Researcher: A leucine on one of the target's strands, with an arginine nearby, marks this site. The target is a class III-fold pyridoxal phosphate-dependent aminotransferase from a Candidatus Poseidoniales archaeon, or possibly one domain of it.

Its sequence is: MTTNPRALETAVAVLGQITPELRTNIRERGNELVEKLTALAEKMPEIILKVQGTGLLCSAELDPETHQVVGFGQVEELCRTMGLGIIHGGKNALRFTPHFGITSEEIDLIIEIVERALIFHANDNS

The starting design, an 86-residue helical minibinder, is: SEEDFKKFIKLRIILLIYEMFGDDEEILEKLVEAVENFFEKNESFSEEKIRELLEKLLKVLEEEGVSEGDADFFVELVLEDIAEAQ

Modeller: That leucine is the target's L57, and the arginine is its R95. Every structure and change in binding I describe is computed, not measured.

Researcher: Substitutions are all in the binder, each made on the running best, initially the starting design. I'm curious whether D70Y leaves the target bound more firmly.

Modeller: No, far less firmly, by prediction. D70, on the binder's fourth helix, rests against the target's T54 and hydrogen-bonds to it. With tyrosine, the binder has no reliable placement. The ring may be too large to preserve that close polar fit.

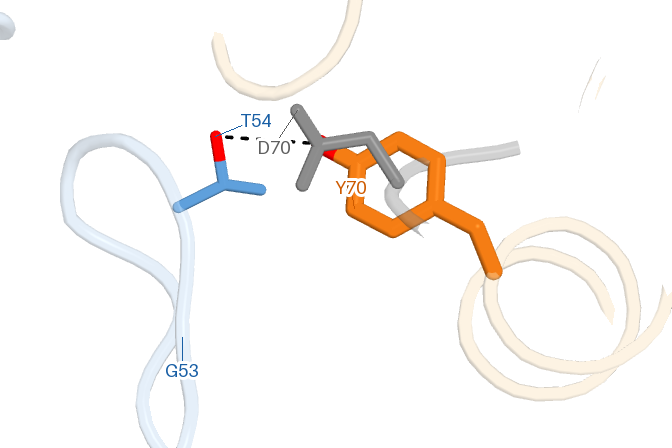
D70Y beside the target's G53 and T54, with the old side chain gray, the new one orange and target residues blue. In every panel, a dashed line is a polar contact in that particular model; the text goes by what most predictions agree on, which may be fewer bonds.

Researcher: Is E25K expected to enhance or reduce affinity?

Modeller: It is expected to reduce it sharply. E25, on the second helix, lies against the target's R23. Lysine keeps that contact but puts a positive charge beside another, so repulsion is the likely cost.

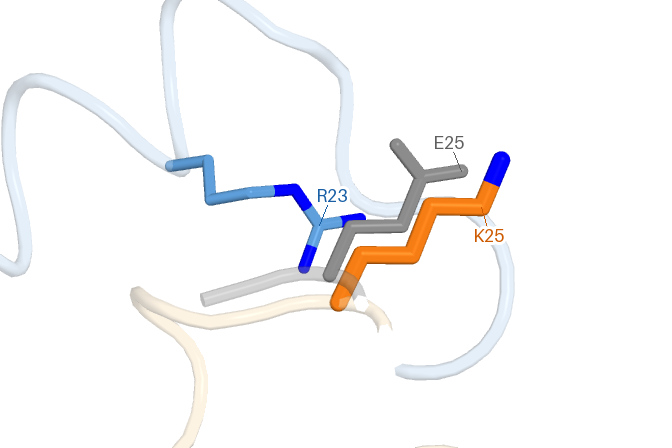
E25K beside the target's R23.

Researcher: True or false: relative to the running best, L77Y would favor binding.

Modeller: False; it is predicted to disfavor binding. L77, on the fourth helix, touches the target's L57. Tyrosine also reaches R95 and T97 and hydrogen-bonds to the backbone of C58, but the binder's K7 loses its salt bridge to the target's E9. Accommodating the ring may shift the binder unfavorably.

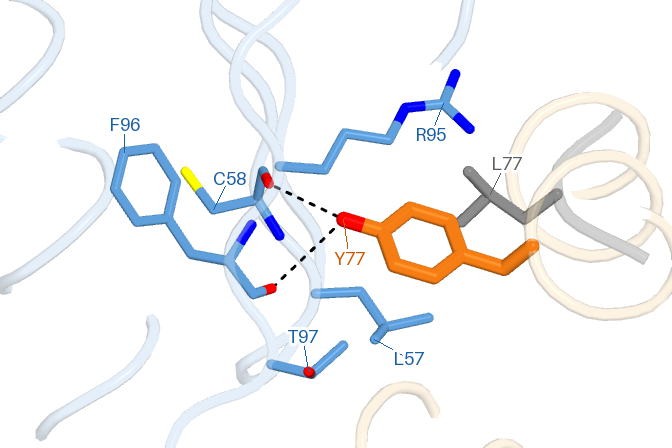
L77Y among the target's L57, C58, R95, F96 and T97.

Researcher: Gain, loss or no change from D23N?

Modeller: A large predicted loss. D23, in the loop after the first helix, sits against the target's I26 and forms a salt bridge with R27. Asparagine has a similar shape without the charge, and the modelled arrangement becomes uncertain. The lost bridge may matter, though that need not be the whole explanation.

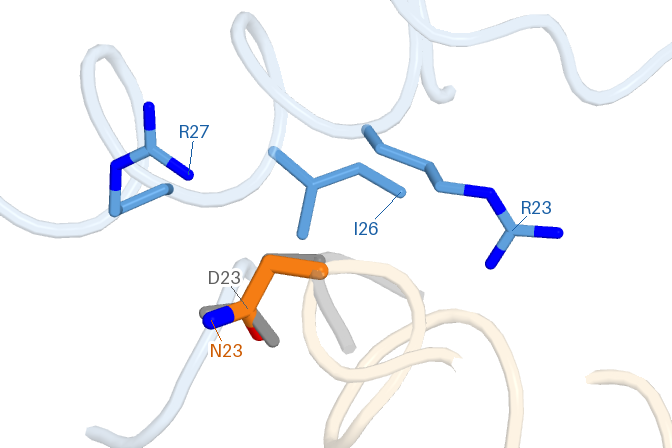
D23N near the target's R23, I26 and R27.

Researcher: Does E19T leave the target more firmly bound?

Modeller: Yes, more firmly in the prediction, and it becomes the running best. E19, on the first helix, contacts the target's L57, T97 and F100, and its backbone hydrogen-bonds to that of L56. Threonine keeps the bond and nestles against L56, L57 and F100. A short, uncharged side chain plausibly suits these hydrophobic neighbors better. Elsewhere, the binder's E76 gains a salt bridge to the target's R95.

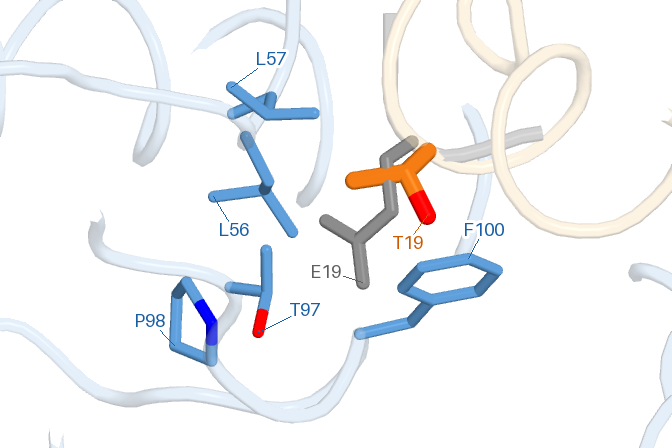
E19T among the target's L56, L57, T97, P98 and F100.

Researcher: With T19 in place, should L77N enhance or reduce affinity?

Modeller: It is expected to enhance it, so N77 is carried forward too. Leucine here leans on the target's L57 and R95. Asparagine stays against L57 and hydrogen-bonds to R95, while the binder's F73 gains contact with T54 and C58, although E76 loses its salt bridge. A compact polar group seems to suit this border between hydrophobic and charged surface.

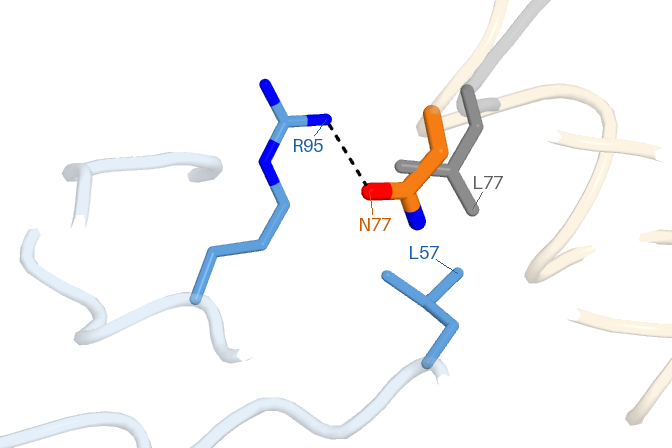
L77N beside the target's L57 and R95.

Researcher: True or false: E25N would favor binding.

Modeller: False; the prediction is weaker binding. In the running best, E25 forms a salt bridge with the target's R23. Asparagine offers only a neutral hydrogen bond. Together with the lysine result, this suggests that the negative charge itself is useful.

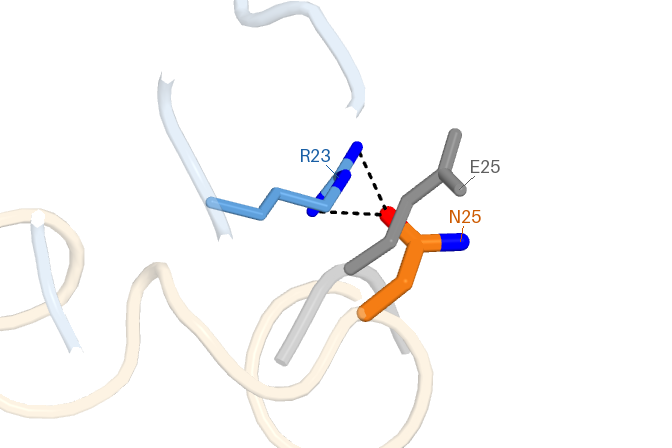
E25N beside the target's R23.

Researcher: Is F73H a gain, a loss or no change?

Modeller: A large computed loss. F73, on the fourth helix, spreads across the target's Q52, G53, T54, L57, C58 and S59. With histidine, no dependable arrangement emerges. Its smaller, more polar ring is probably a poor cover for this stretch of strands.

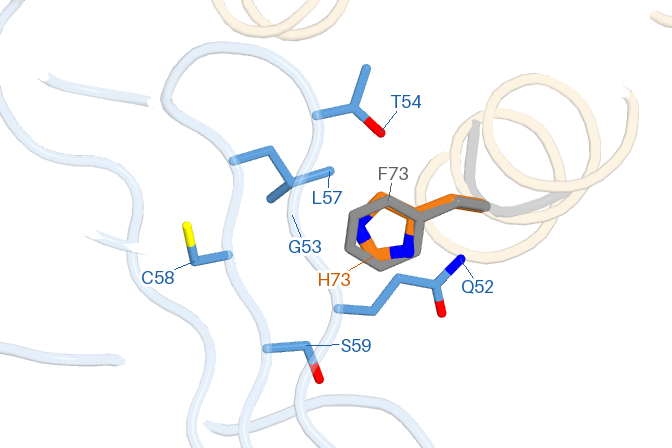
F73H, laid onto the earlier design's pose, by the target's Q52, G53, T54, L57, C58 and S59.

Researcher: I'd like your view on whether N77W holds the target more firmly than the running best does.

Modeller: No, the modelled hold is weaker. Tryptophan contacts the target's L57, R95 and T97 but gives up asparagine's hydrogen bond to R95, and the binder's F73 slips off G53. As with tyrosine, a big ring appears to disturb more than it adds.

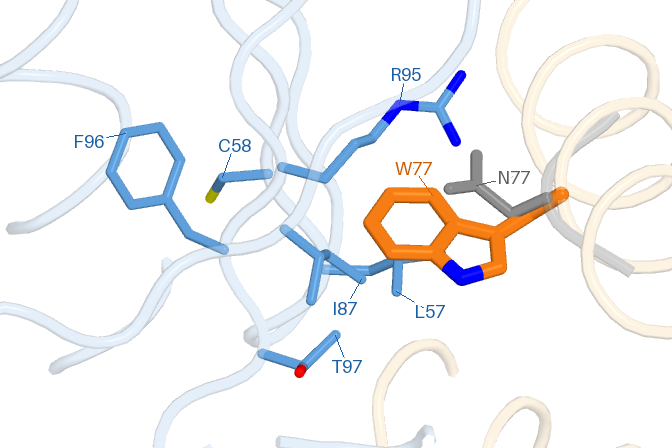
N77W among the target's L57, C58, I87, R95, F96 and T97.

Researcher: Would you expect E40K to enhance or reduce affinity?

Modeller: Neither; predicted affinity stays about the same, and E40 remains. At this second-helix position, neither side chain makes lasting contact with the target, which probably explains why reversing the charge matters so little.

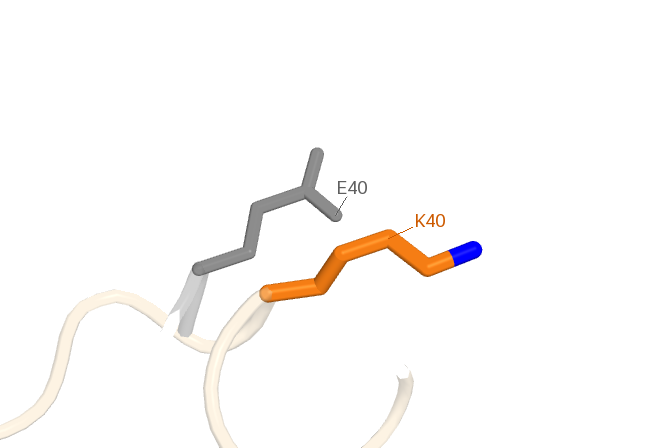
E40K, with no target residue close enough to be drawn.

Researcher: True or false: G22D would favor binding.

Modeller: False; it is predicted to disfavor binding strongly. The binder's loop residue G22 only grazes the target's I18, R23 and I26. With aspartate, the binder's position is no longer well defined. There may be no room for a side chain, or the turn may need backbone angles that glycine adopts most easily.

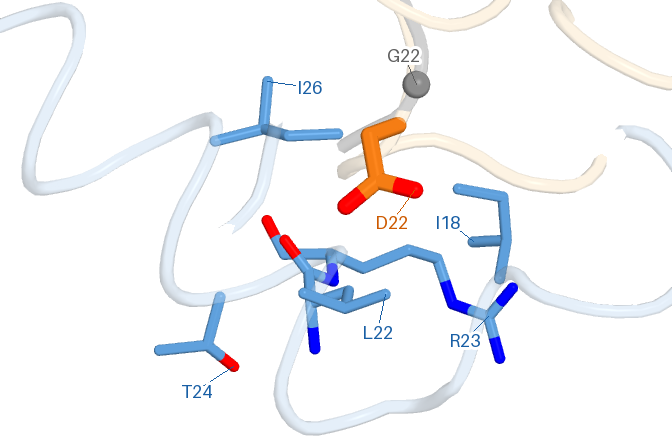
G22D, laid onto the earlier design's pose, near the target's I18, L22, R23, T24 and I26.

Researcher: Gain, loss or no change from D23G?

Modeller: Essentially no predicted change, so D23 stays. In the running best it touches the target's I26 and R27 without the earlier salt bridge, and glycine instead hydrogen-bonds to R27 through its backbone. The charge is thus apparently dispensable here. The contacts don't explain why asparagine fares so much worse, though that step is made on a different design.

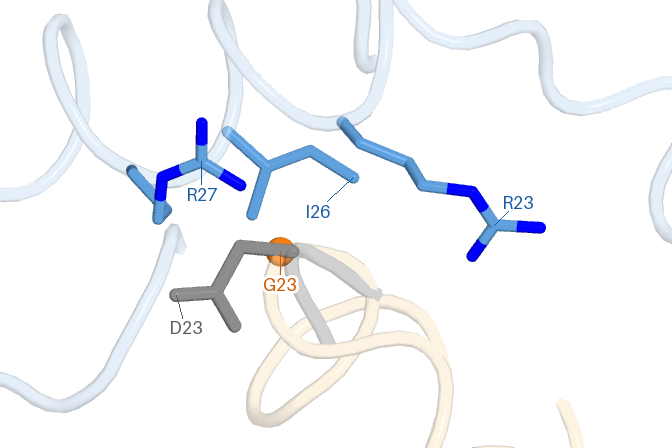
D23G near the target's R23, I26 and R27.

Researcher: Is the target bound more firmly with T19Q?

Modeller: No, it is predicted to bind less firmly. Glutamine keeps the backbone bond to the target's L56, but trades threonine's packing on L56 and L57 for contact with T97 and F100 and a hydrogen bond to the backbone of P98. Since glutamine resembles glutamate without the charge, threonine's advantage probably owes much to its short, branched shape.

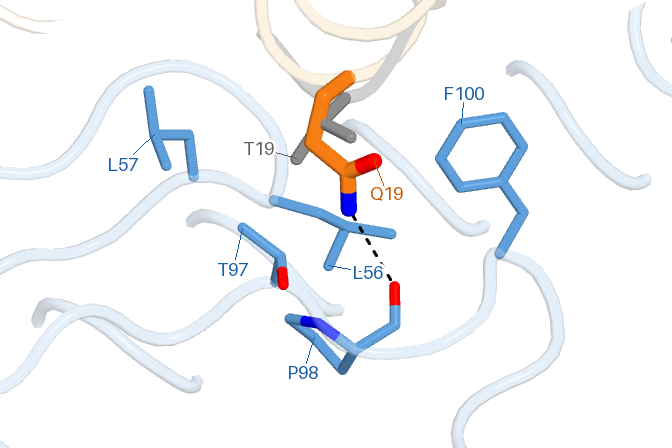
T19Q among the target's L56, L57, T97, P98 and F100.

Researcher: Is G69L expected to be affinity-enhancing or affinity-reducing?

Modeller: It is expected to be neither, and G69 is kept. This fourth-helix residue hydrogen-bonds through its backbone to the target's Q52. Leucine preserves the bond and adds contact with Q52, but a hydrophobic group against a polar side chain presumably earns little.

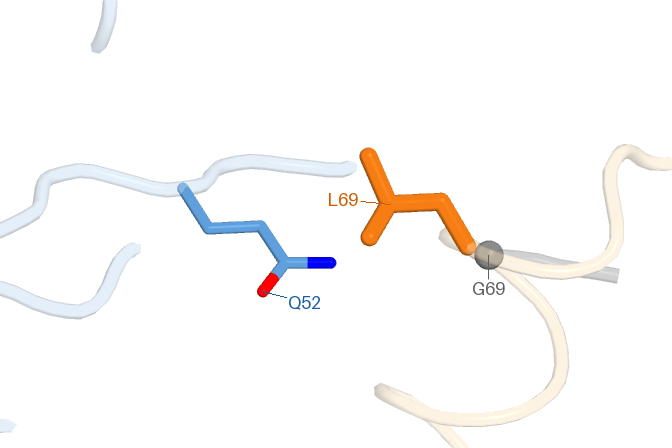
G69L beside the target's Q52.

Researcher: True or false: N77S would favor binding over the running best.

Modeller: False; predicted binding is about the same, and N77 stays. Serine merely brushes the target's L57 and R95, without asparagine's hydrogen bond. That bond therefore seems optional, and being small and polar may be what counts at this position.

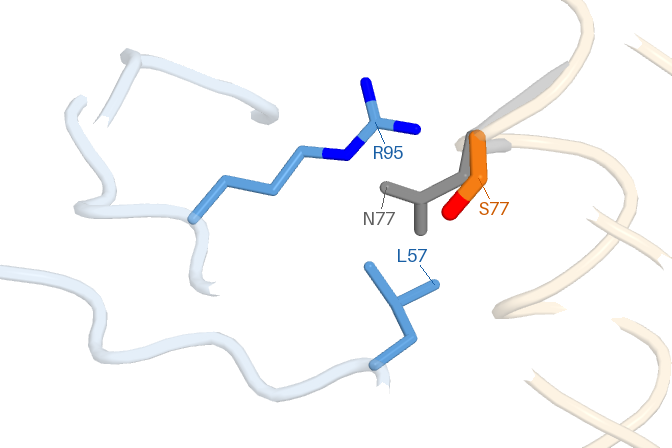
N77S near the target's L57 and R95.

Researcher: What about E80V: gain, loss or no change?

Modeller: A predicted loss. E80, on the fourth helix, rests on the target's G89, whereas valine scarcely reaches G89, G90 or R95. The shorter side chain gives up that contact, and removing a negative charge near R95 may also cost something.

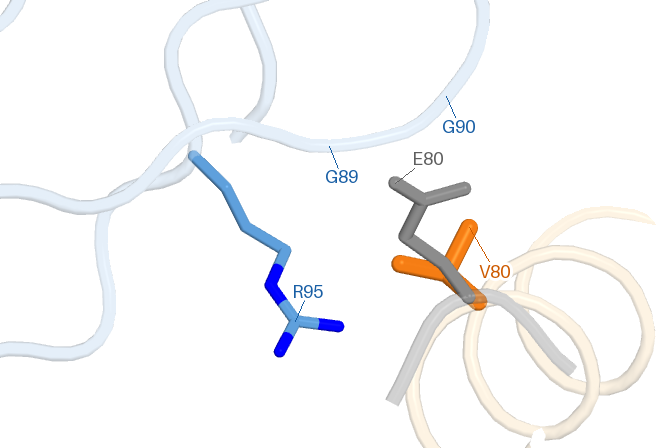
E80V near the target's G89, G90 and R95.

Researcher: I wonder whether M20H leaves the target bound more firmly.

Modeller: No, much less firmly, as modelled. M20, on the first helix, lies against the target's T54 and L57. With histidine, the complex has no trustworthy arrangement. A rigid polar ring probably cannot fill the space as flexible, hydrophobic methionine does.

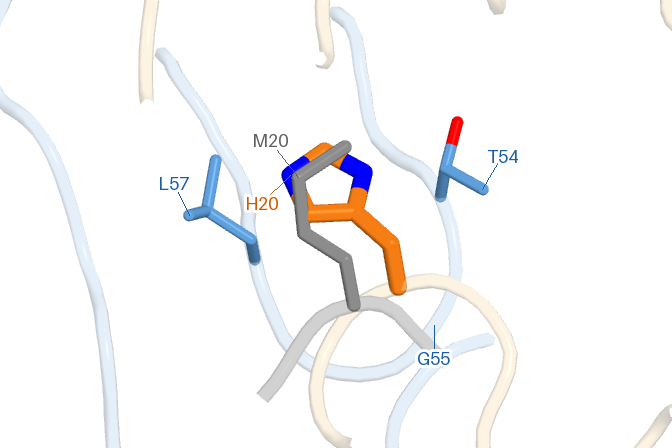
M20H by the target's T54, G55 and L57.

Researcher: Which design comes out best overall?

Modeller: The one carrying E19T and L77N. It is predicted to bind better than the starting design, with a confidently modelled interface.

Its sequence is: SEEDFKKFIKLRIILLIYTMFGDDEEILEKLVEAVENFFEKNESFSEEKIRELLEKLLKVLEEEGVSEGDADFFVENVLEDIAEAQ

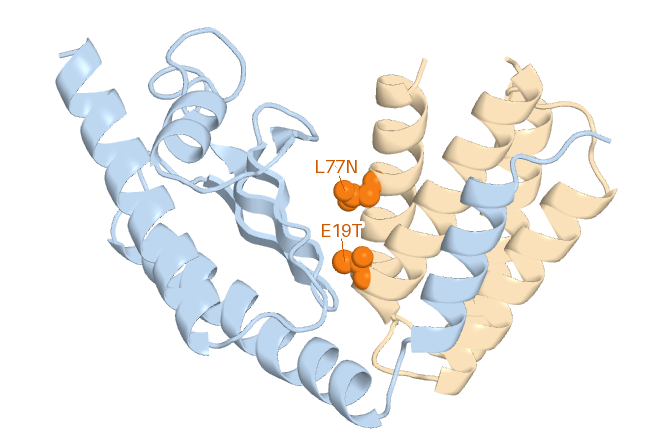
The whole final complex, with the target pale blue, the binder pale orange and the side chains that differ from the start as orange spheres.

Researcher: So what does this target want from a binder?

Modeller: The predictions favor hydrophobic cover around the target's T54 and L57, supplied by the binder's M20 and F73, with histidine a poor replacement for either. They favor short, branched threonine at binder position 19, with its backbone bonded to the target's L56, and a small polar residue at 77, between L57 and R95.

Around that core, they favor the binder's D70 against T54, E25 opposite R23, E80 beside G89 and glycine at 22. Position 23 accepts aspartate or glycine, while 40 and 69 tolerate the substitutions tried. They argue against large rings at 70 or 77, long polar side chains at 19, asparagine at 23 and a positive charge facing the target's R23.